# Mutating a nanobody against a DUF3572 domain-containing protein

The target is a DUF3572 domain-containing protein from Sphingomonadales.

Target sequence: MPRPETNRDPAAIGLQALAWALGEPTRAERFLALTGITPDELRSRLTEPAMLAAALGFLENHEPDLIACAEALDLSPQALVRARMEMDI

Starting nanobody, numbered sequentially along the chain: EVQLVESGGGLVQPGGSLRLSCAASRFTFILYYMYWVRQAPGKGLEWVSEISGVTGTTKYPDSVKGRFTISRDNAKNTLYLQMNSLRPEDTAVYYCAANWILRAGPGIGDFDYRGQGTLVTVSS

The predicted pose of the binder on its target:
Amino acid sequence: MPRPETNRDPAAIGLQALAWALGEPTRAERFLALTGITPDELRSRLTEPAMLAAALGFLENHEPDLIACAEALDLSPQALVRARMEMDI
Amino acid sequence: EVQLVESGGGLVQPGGSLRLSCAASRFTFILYYMYWVRQAPGKGLEWVSEISGVTGTTKYPDSVKGRFTISRDNAKNTLYLQMNSLRPEDTAVYYCAANWILRAGPGIGDFDYRGQGTLVTVSS
Repeated sequence: MPRPETNRDPAAIGLQALAWALGEPTRAERFLALTGITPDELRSRLTEPAMLAAALGFLENHEPDLIACAEALDLSPQALVRARMEMDI
Repeated sequence: EVQLVESGGGLVQPGGSLRLSCAASRFTFILYYMYWVRQAPGKGLEWVSEISGVTGTTKYPDSVKGRFTISRDNAKNTLYLQMNSLRPEDTAVYYCAANWILRAGPGIGDFDYRGQGTLVTVSS
């Protein structure tokens, strides 16, 4: 039987994933273009679950980024998907 | 209201070392480029170092390269500046500053946020 794992807060995971996504200029431009979000709008909405879920959803649709982000955060890709699902009802 | 609070300044002899800290609050720290800038008596602001949020990429001007090290602890929302081999010309008020990761065209003296500063005096 698997051991219980310490759950990370979905919002904290979302913020870390968003920061990772924005940390590379080409990826950041693609995120903004695909979501239609402006830089100022993003800054003002960082605490909204829907914004964080959008960042995680962006990664889910780009498997290499999802895997790279998960590795950078020391999480599984499934943990990123679960965090999105918990914020995107 | 965003807060950046510097500490660790003081009087030190030439060749000495100091470590500055900056406690950040009320903004999402990891999504900002962080900076140290300084202002010597009677002079304008001088950029001292920059560090990115997630990648931790650092930049320094030639005047401090090899002597100063910027670092950040994103879990504690704290920025650091380790200053070694201090010289009298390093005497200045040191400020912690921040710019939004997607801010267009960063410029010295035009930061989204800047702290109140901490004085570093390098003198015999």

All structures and binding outcomes here are computed predictions, with no affinity measurements behind them.

## Trial 1

The nanobody takes V to L at position 54 in CDR2 and W to G at position 100 in CDR3. It is expected to be a much weaker binder than the starting design, which remains the current lead.

Originally, V54 rests against target A19 and W20, and W100 against target L42, R43 and L46. The variant cannot be placed reliably on the target. Glycine removes a broad aromatic surface, a likely cause, although the longer leucine may contribute.

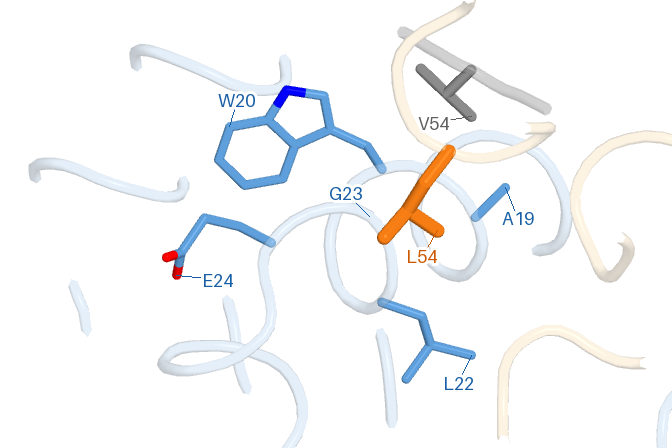
V to L at position 54, overlaid on the earlier pose, with the old side chain gray, the new one orange and target residues including A19 and W20 blue. Throughout, dashed lines are the polar contacts of just the one model drawn; the text follows the consensus of the predictions, so the two can differ.

## Trial 2

I to Y at position 30 in CDR1 comes with L to I at position 102 in CDR3. The result is expected to be a weaker binder than the current lead.

Binder I30 touches target A19, while L102 lies against target L22, L32 and P39. After the mutations, the pose is uncertain. Tyrosine adds bulk and isoleucine branches closer to the backbone than leucine, so either could disturb the nonpolar fit.

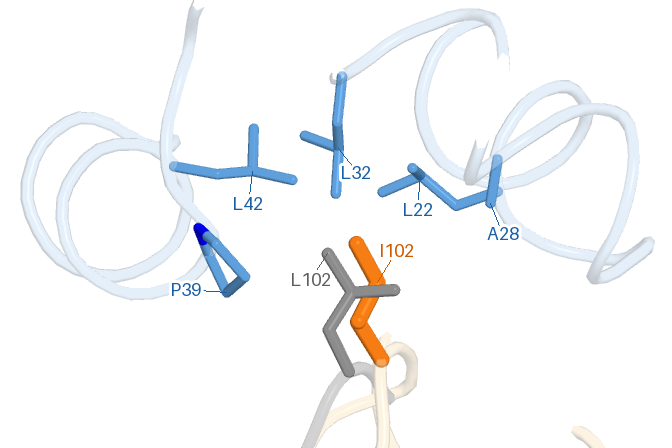
L to I at position 102, with target L22, L32 and P39.

## Trial 3

With L to F at position 31 in CDR1 and A to T at position 104 in CDR3, the design is expected to be a stronger binder. Both mutations enter the current lead.

F31 keeps leucine's contacts with target L18, A19 and L46 and adds L15 and L22. The ring appears to cover more of the hydrophobic surface between these helical residues and the loop residue L46. Position 104 has no persistent contact before or after, making F31 the likelier contributor, though this trial does not separate them.

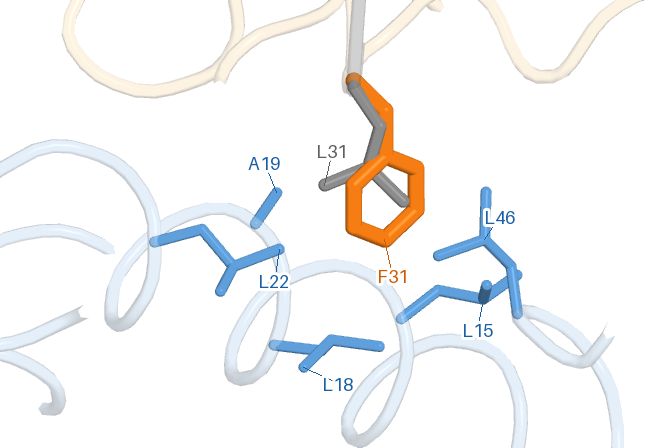
L to F at position 31, with target L15, L18, A19, L22 and L46.

## Trial 4

This trial pairs I to H at position 30 with L to A at position 102. A much weaker binder is expected, and neither mutation is kept.

In the current lead, I30 meets target Q16 and A19, and L102 meets target L22. The variant has no dependable pose. Histidine is more polar than isoleucine and alanine much shorter than leucine, so hydrophobic contact may suffer at both sites.

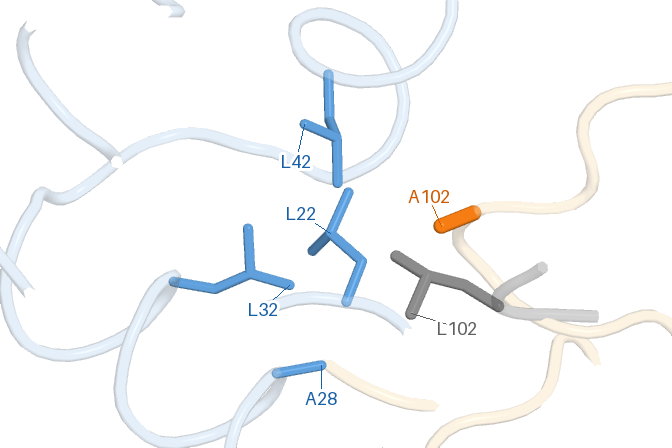
L to A at position 102, with target L22, A28, L32 and L42.

## Trial 5

T to W at position 28 in CDR1 and I to L at position 101 in CDR3 give what is expected to be a far weaker binder. The current lead stands.

Binder T28 only grazes target L15 and L46, and I101 sits against target L22 and G23. The new contacts cannot be assigned. Tryptophan may be too large for its site, or leucine may fit less well over the target's glycine.

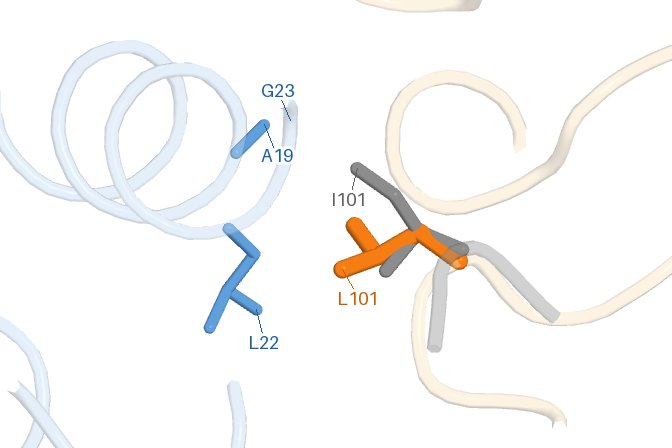
I to L at position 101, overlaid on the earlier pose, with target A19, L22 and G23.

## Trial 6

The mutations are V to M at position 54 and L to D at position 102. This variant is expected to be a much weaker binder and is set aside.

No clear arrangement replaces the contacts of V54 with target A19 and W20 or of L102 with target L22. Burying aspartate beside a leucine would strip water from a charge without supplying a partner. That is a plausible cost, though methionine's length could also matter.

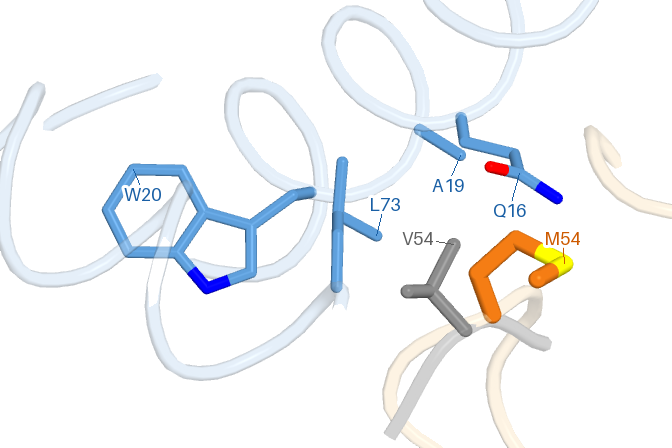
V to M at position 54, with target Q16, A19, W20 and L73.

## Trial 7

F to E at position 31 accompanies D to I at position 112 in CDR3. The design is expected to be a far weaker binder than the current lead.

Binder F31 covers the target's leucine-rich patch, and D112 forms a salt bridge with target R43. The variant's placement is unresolved, but both mutations look mismatched: one brings charge to a nonpolar surface, and the other removes charge where it has a partner.

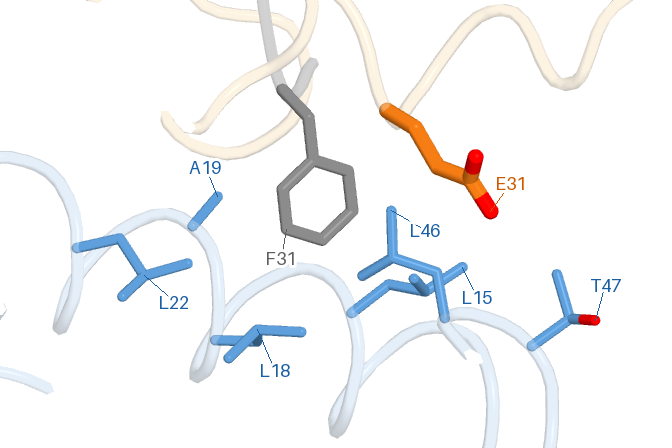
F to E at position 31, with target L15, L18, L22 and L46.

## Trial 8

The only mutation is W to H at position 100. The nanobody is expected to be a much weaker binder, so W100 stays.

Tryptophan spans target L42, R43 and L46, whereas the histidine variant finds no convincing pose. A single mutation ties the loss to this position. Histidine's smaller, more polar ring probably cannot cover the leucines and the arginine side chain as tryptophan does.

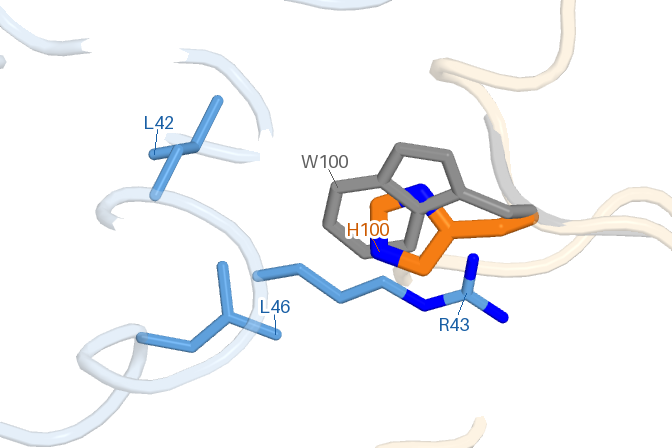
W to H at position 100, overlaid on the earlier pose, with target L42, R43 and L46.

## Trial 9

Combining L to F at position 102 with D to T at position 112 is expected to make a much weaker binder. Neither is carried forward.

The current lead has L102 on target L22 and D112 paired with target R43; the variant's contacts are uncertain. Neutral threonine cannot form that salt bridge, and a rigid ring may not suit position 102. Either could account for the loss.

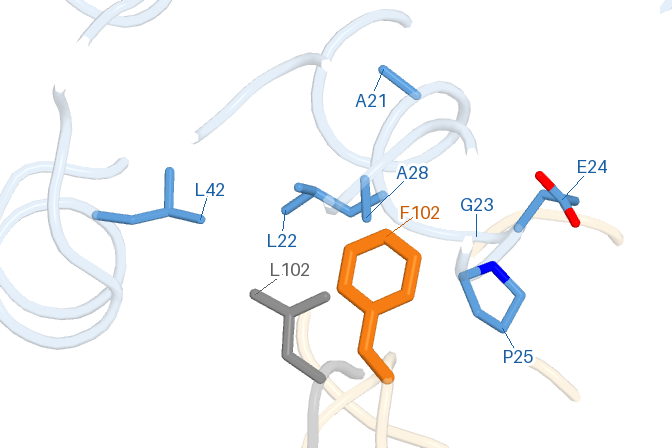
L to F at position 102, overlaid on the earlier pose, with target L22, A28 and L42.

## Trial 10

Here F to L at position 31 joins T to G at position 55 in CDR2. A weaker binder is expected, leaving the current lead unchanged.

The variant lacks a trustworthy pose, but L31 in the starting design does not reach target L15 and L22 as F31 does. That reduced coverage may recur. Binder T55 merely brushes target W20, though glycine could loosen its loop.

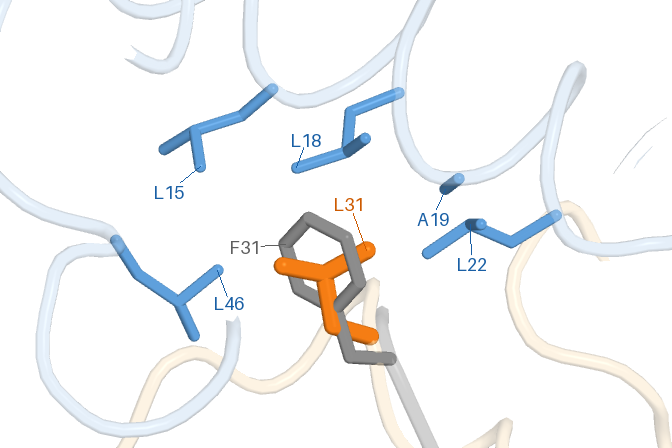
F to L at position 31, with target L15, L18, A19, L22 and L46.

## Trial 11

I to F at position 30 is tried alone. The variant is expected to be a far weaker binder, and I30 is retained.

Isoleucine lies against helical Q16 and A19 of the target; with phenylalanine, no binding geometry is well supported. Both side chains are hydrophobic, so size or shape is the likely problem. The losses involving tyrosine and histidine also fit a site that accepts rings poorly.

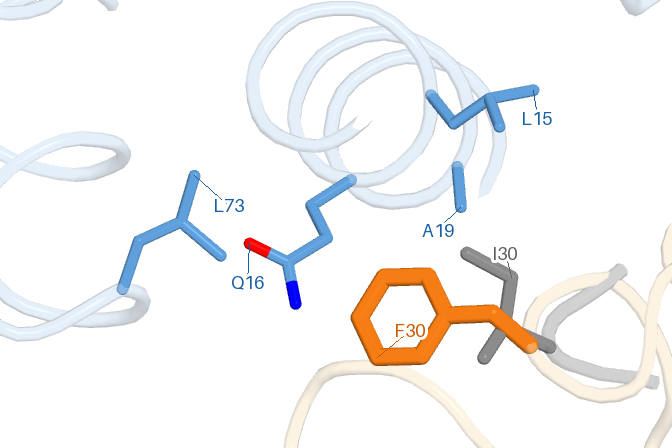
I to F at position 30, with target L15, Q16, A19 and L73.

## Trial 12

Y to W at position 32 in CDR1 is paired with W to Y at position 100. Relative to the current lead, this is expected to be a much weaker binder.

Binder Y32 hydrogen-bonds to target R43, which W100 also touches. The mutations leave the pose in doubt. Position 32 loses its hydroxyl and position 100 gets a smaller ring system, suggesting that aromatic character alone is insufficient around this arginine.

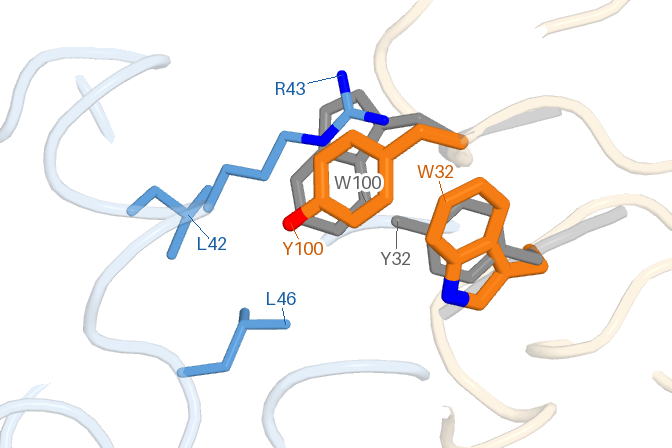
Y to W at position 32 and W to Y at position 100, overlaid on the earlier pose, with target L42, R43 and L46.

## Trial 13

On its own, Y to R at position 32 is expected to produce a much weaker binder. The current lead keeps Y32.

The tyrosine that hydrogen-bonds to target R43 is gone, and no reliable complex emerges. Losing that bond, placing a positive charge near another, or both could explain the result.

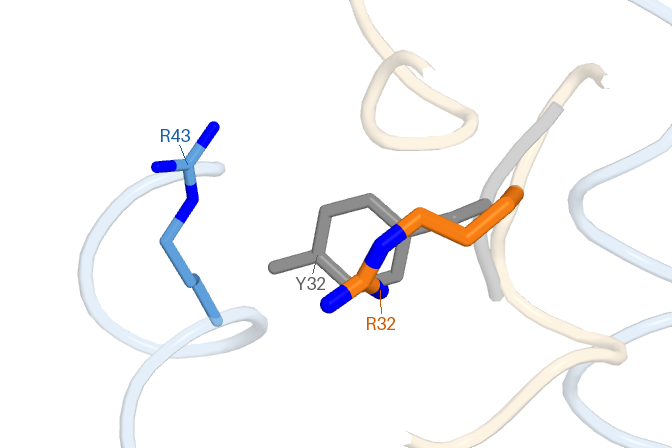
Y to R at position 32, with target R43.

## Trial 14

The design receives F to L at position 31 and V to D at position 54. It is expected to be a far weaker binder and is dropped.

Beforehand, F31 covers the target's leucine-rich patch and V54 touches target A19 and W20; afterward, the interface is undetermined. Leucine probably covers less surface, while aspartate brings charge to a nonpolar contact.

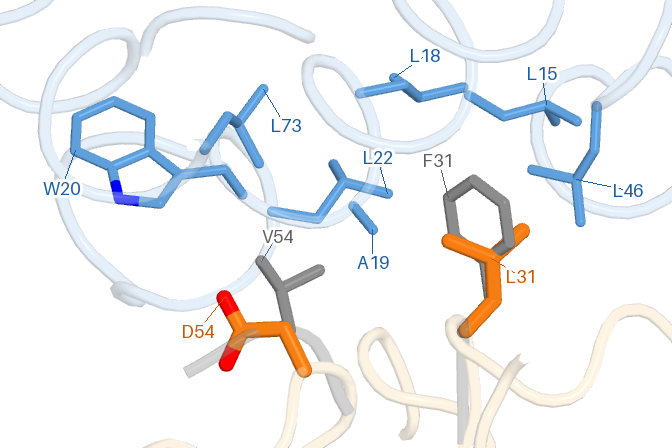
F to L at position 31 and V to D at position 54, overlaid on the earlier pose, with target L18, A19, W20 and L46.

## Trial 15

The design receives T to I at position 28 and P to V at position 106 in CDR3. It is expected to be a stronger binder and becomes the current lead.

Where T28 skims target L15 and L46, I28 settles against L46. Isoleucine keeps threonine's branching but replaces its hydroxyl with a larger nonpolar group, which plausibly suits a leucine neighbor. Position 106 makes no lasting contact in either design, but an effect of replacing proline on loop shape cannot be excluded.

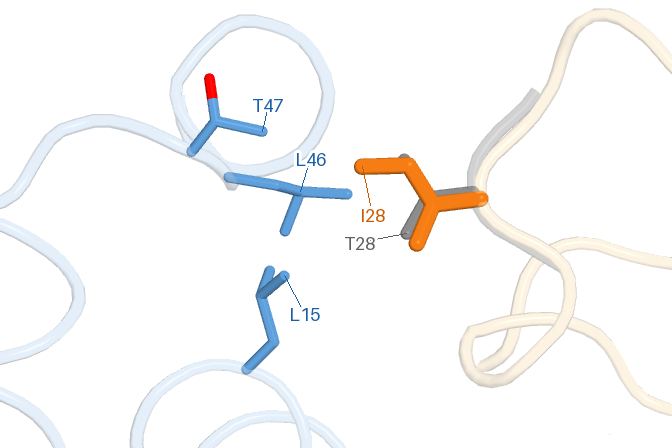
T to I at position 28, with target L15, L46 and T47.

## Trial 16

F to E at position 31 now comes with D to Q at position 112. A much weaker binder is expected, so both are discarded.

F31 in the current lead contacts target L15, L18, A19, L22 and L46, and D112 pairs with target R43. The variant cannot be positioned with confidence. Glutamine is polar but uncharged, so the likely costs resemble those of trial 7: a buried glutamate and a missing salt bridge.

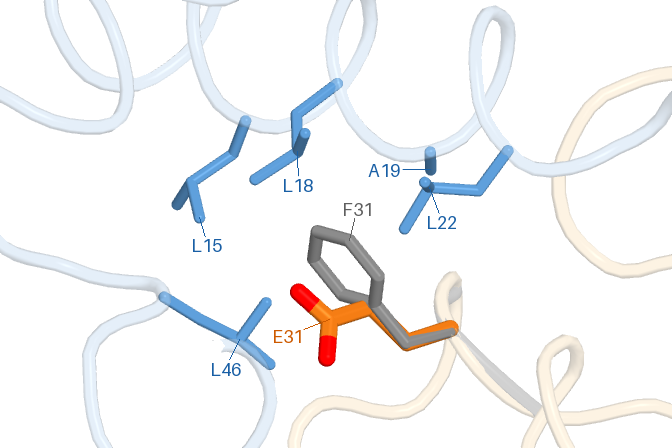
F to E at position 31, overlaid on the earlier pose, with target L15, L18, L22 and L46.

## Trial 17

With only L to M at position 102, the nanobody is expected to be a stronger binder. M102 joins the current lead.

Leucine touches target L22 and P39; methionine keeps L22 and exchanges P39 for helical A28. The predicted gain belongs to this mutation. A flexible, unbranched hydrophobic chain may fit this surface more easily, consistent with the losses of variants carrying isoleucine, alanine, aspartate or phenylalanine here, although each of those has a second mutation.

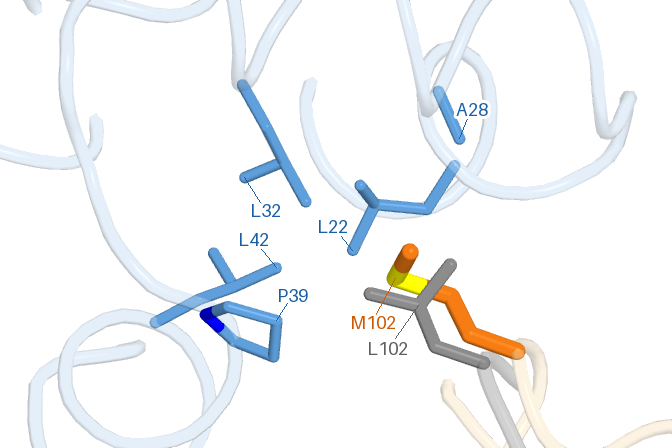
L to M at position 102, with target L22, A28 and P39.

## Trial 18

I to L at position 30 and F to L at position 31 are made together. The result is expected to be a much weaker binder than the current lead.

Binder I30 rests on target L15, Q16 and A19, next to the patch under F31. The variant yields no credible pose. Both sites remain hydrophobic, which points to altered branching, the missing ring, or both.

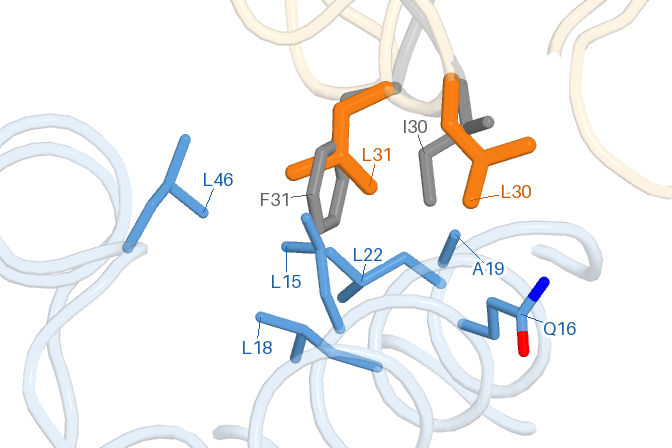
I to L at position 30 and F to L at position 31, with target L15, Q16, A19 and L22.

## Trial 19

F to M at position 31 is combined with T to G at position 55. This is expected to be a much weaker binder, and the current lead holds.

M31 retains target L15, L18, A19 and L46 but loses L22. Position 55 has no stable contact in either design. The contacts alone do not explain so large a drop; loss of the flat ring or a more flexible CDR2 may contribute.

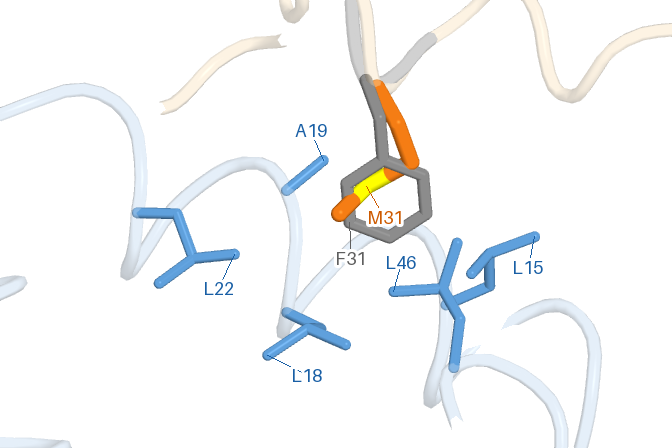
F to M at position 31, with target L15, L18, A19, L22 and L46.

## The resulting design

The best design overall comes from trial 17 and carries the new residues I28, F31, M102, T104 and V106. It is expected to be a much stronger binder than the starting nanobody, with moderate confidence in its modelled interface.

Final sequence: EVQLVESGGGLVQPGGSLRLSCAASRFIFIFYYMYWVRQAPGKGLEWVSEISGVTGTTKYPDSVKGRFTISRDNAKNTLYLQMNSLRPEDTAVYYCAANWIMRTGVGIGDFDYRGQGTLVTVSS

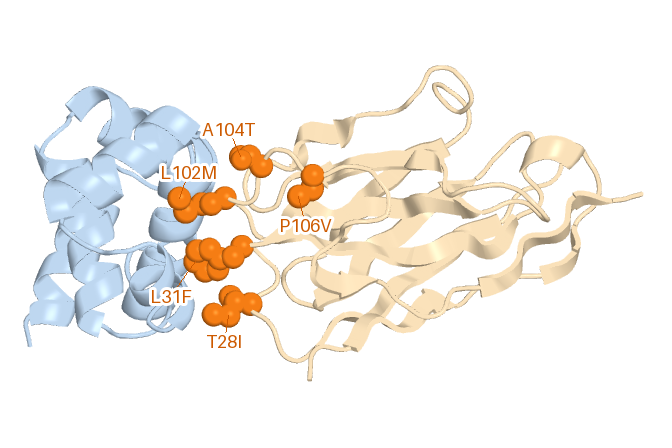
The final complex, with the target pale blue, the binder pale orange and side chains that differ from the start as orange spheres.

## What this target wants from a binder

The predictions favor closely fitted hydrophobic side chains over target L15, L18, A19, L22 and L46. Binder F31 spans this patch, and designs with leucine, methionine or glutamate there fare worse. Beside it, isoleucine is preferred to a ring at position 30, and the best design sets I28 against target L46. Flexible M102 is favored against target L22 and A28. Binder V54 and I101 supply further nonpolar contacts, though their replacements appear only in paired mutations.

Around target R43, the predictions favor the large ring system of binder W100, the hydrogen bond from Y32 and the negative charge of D112. They argue against smaller residues at position 100, a positive charge at 32, neutral residues at 112, and acidic residues at 31, 54 or 102, with the evidence clearest for positions 100 and 32, which are also mutated alone.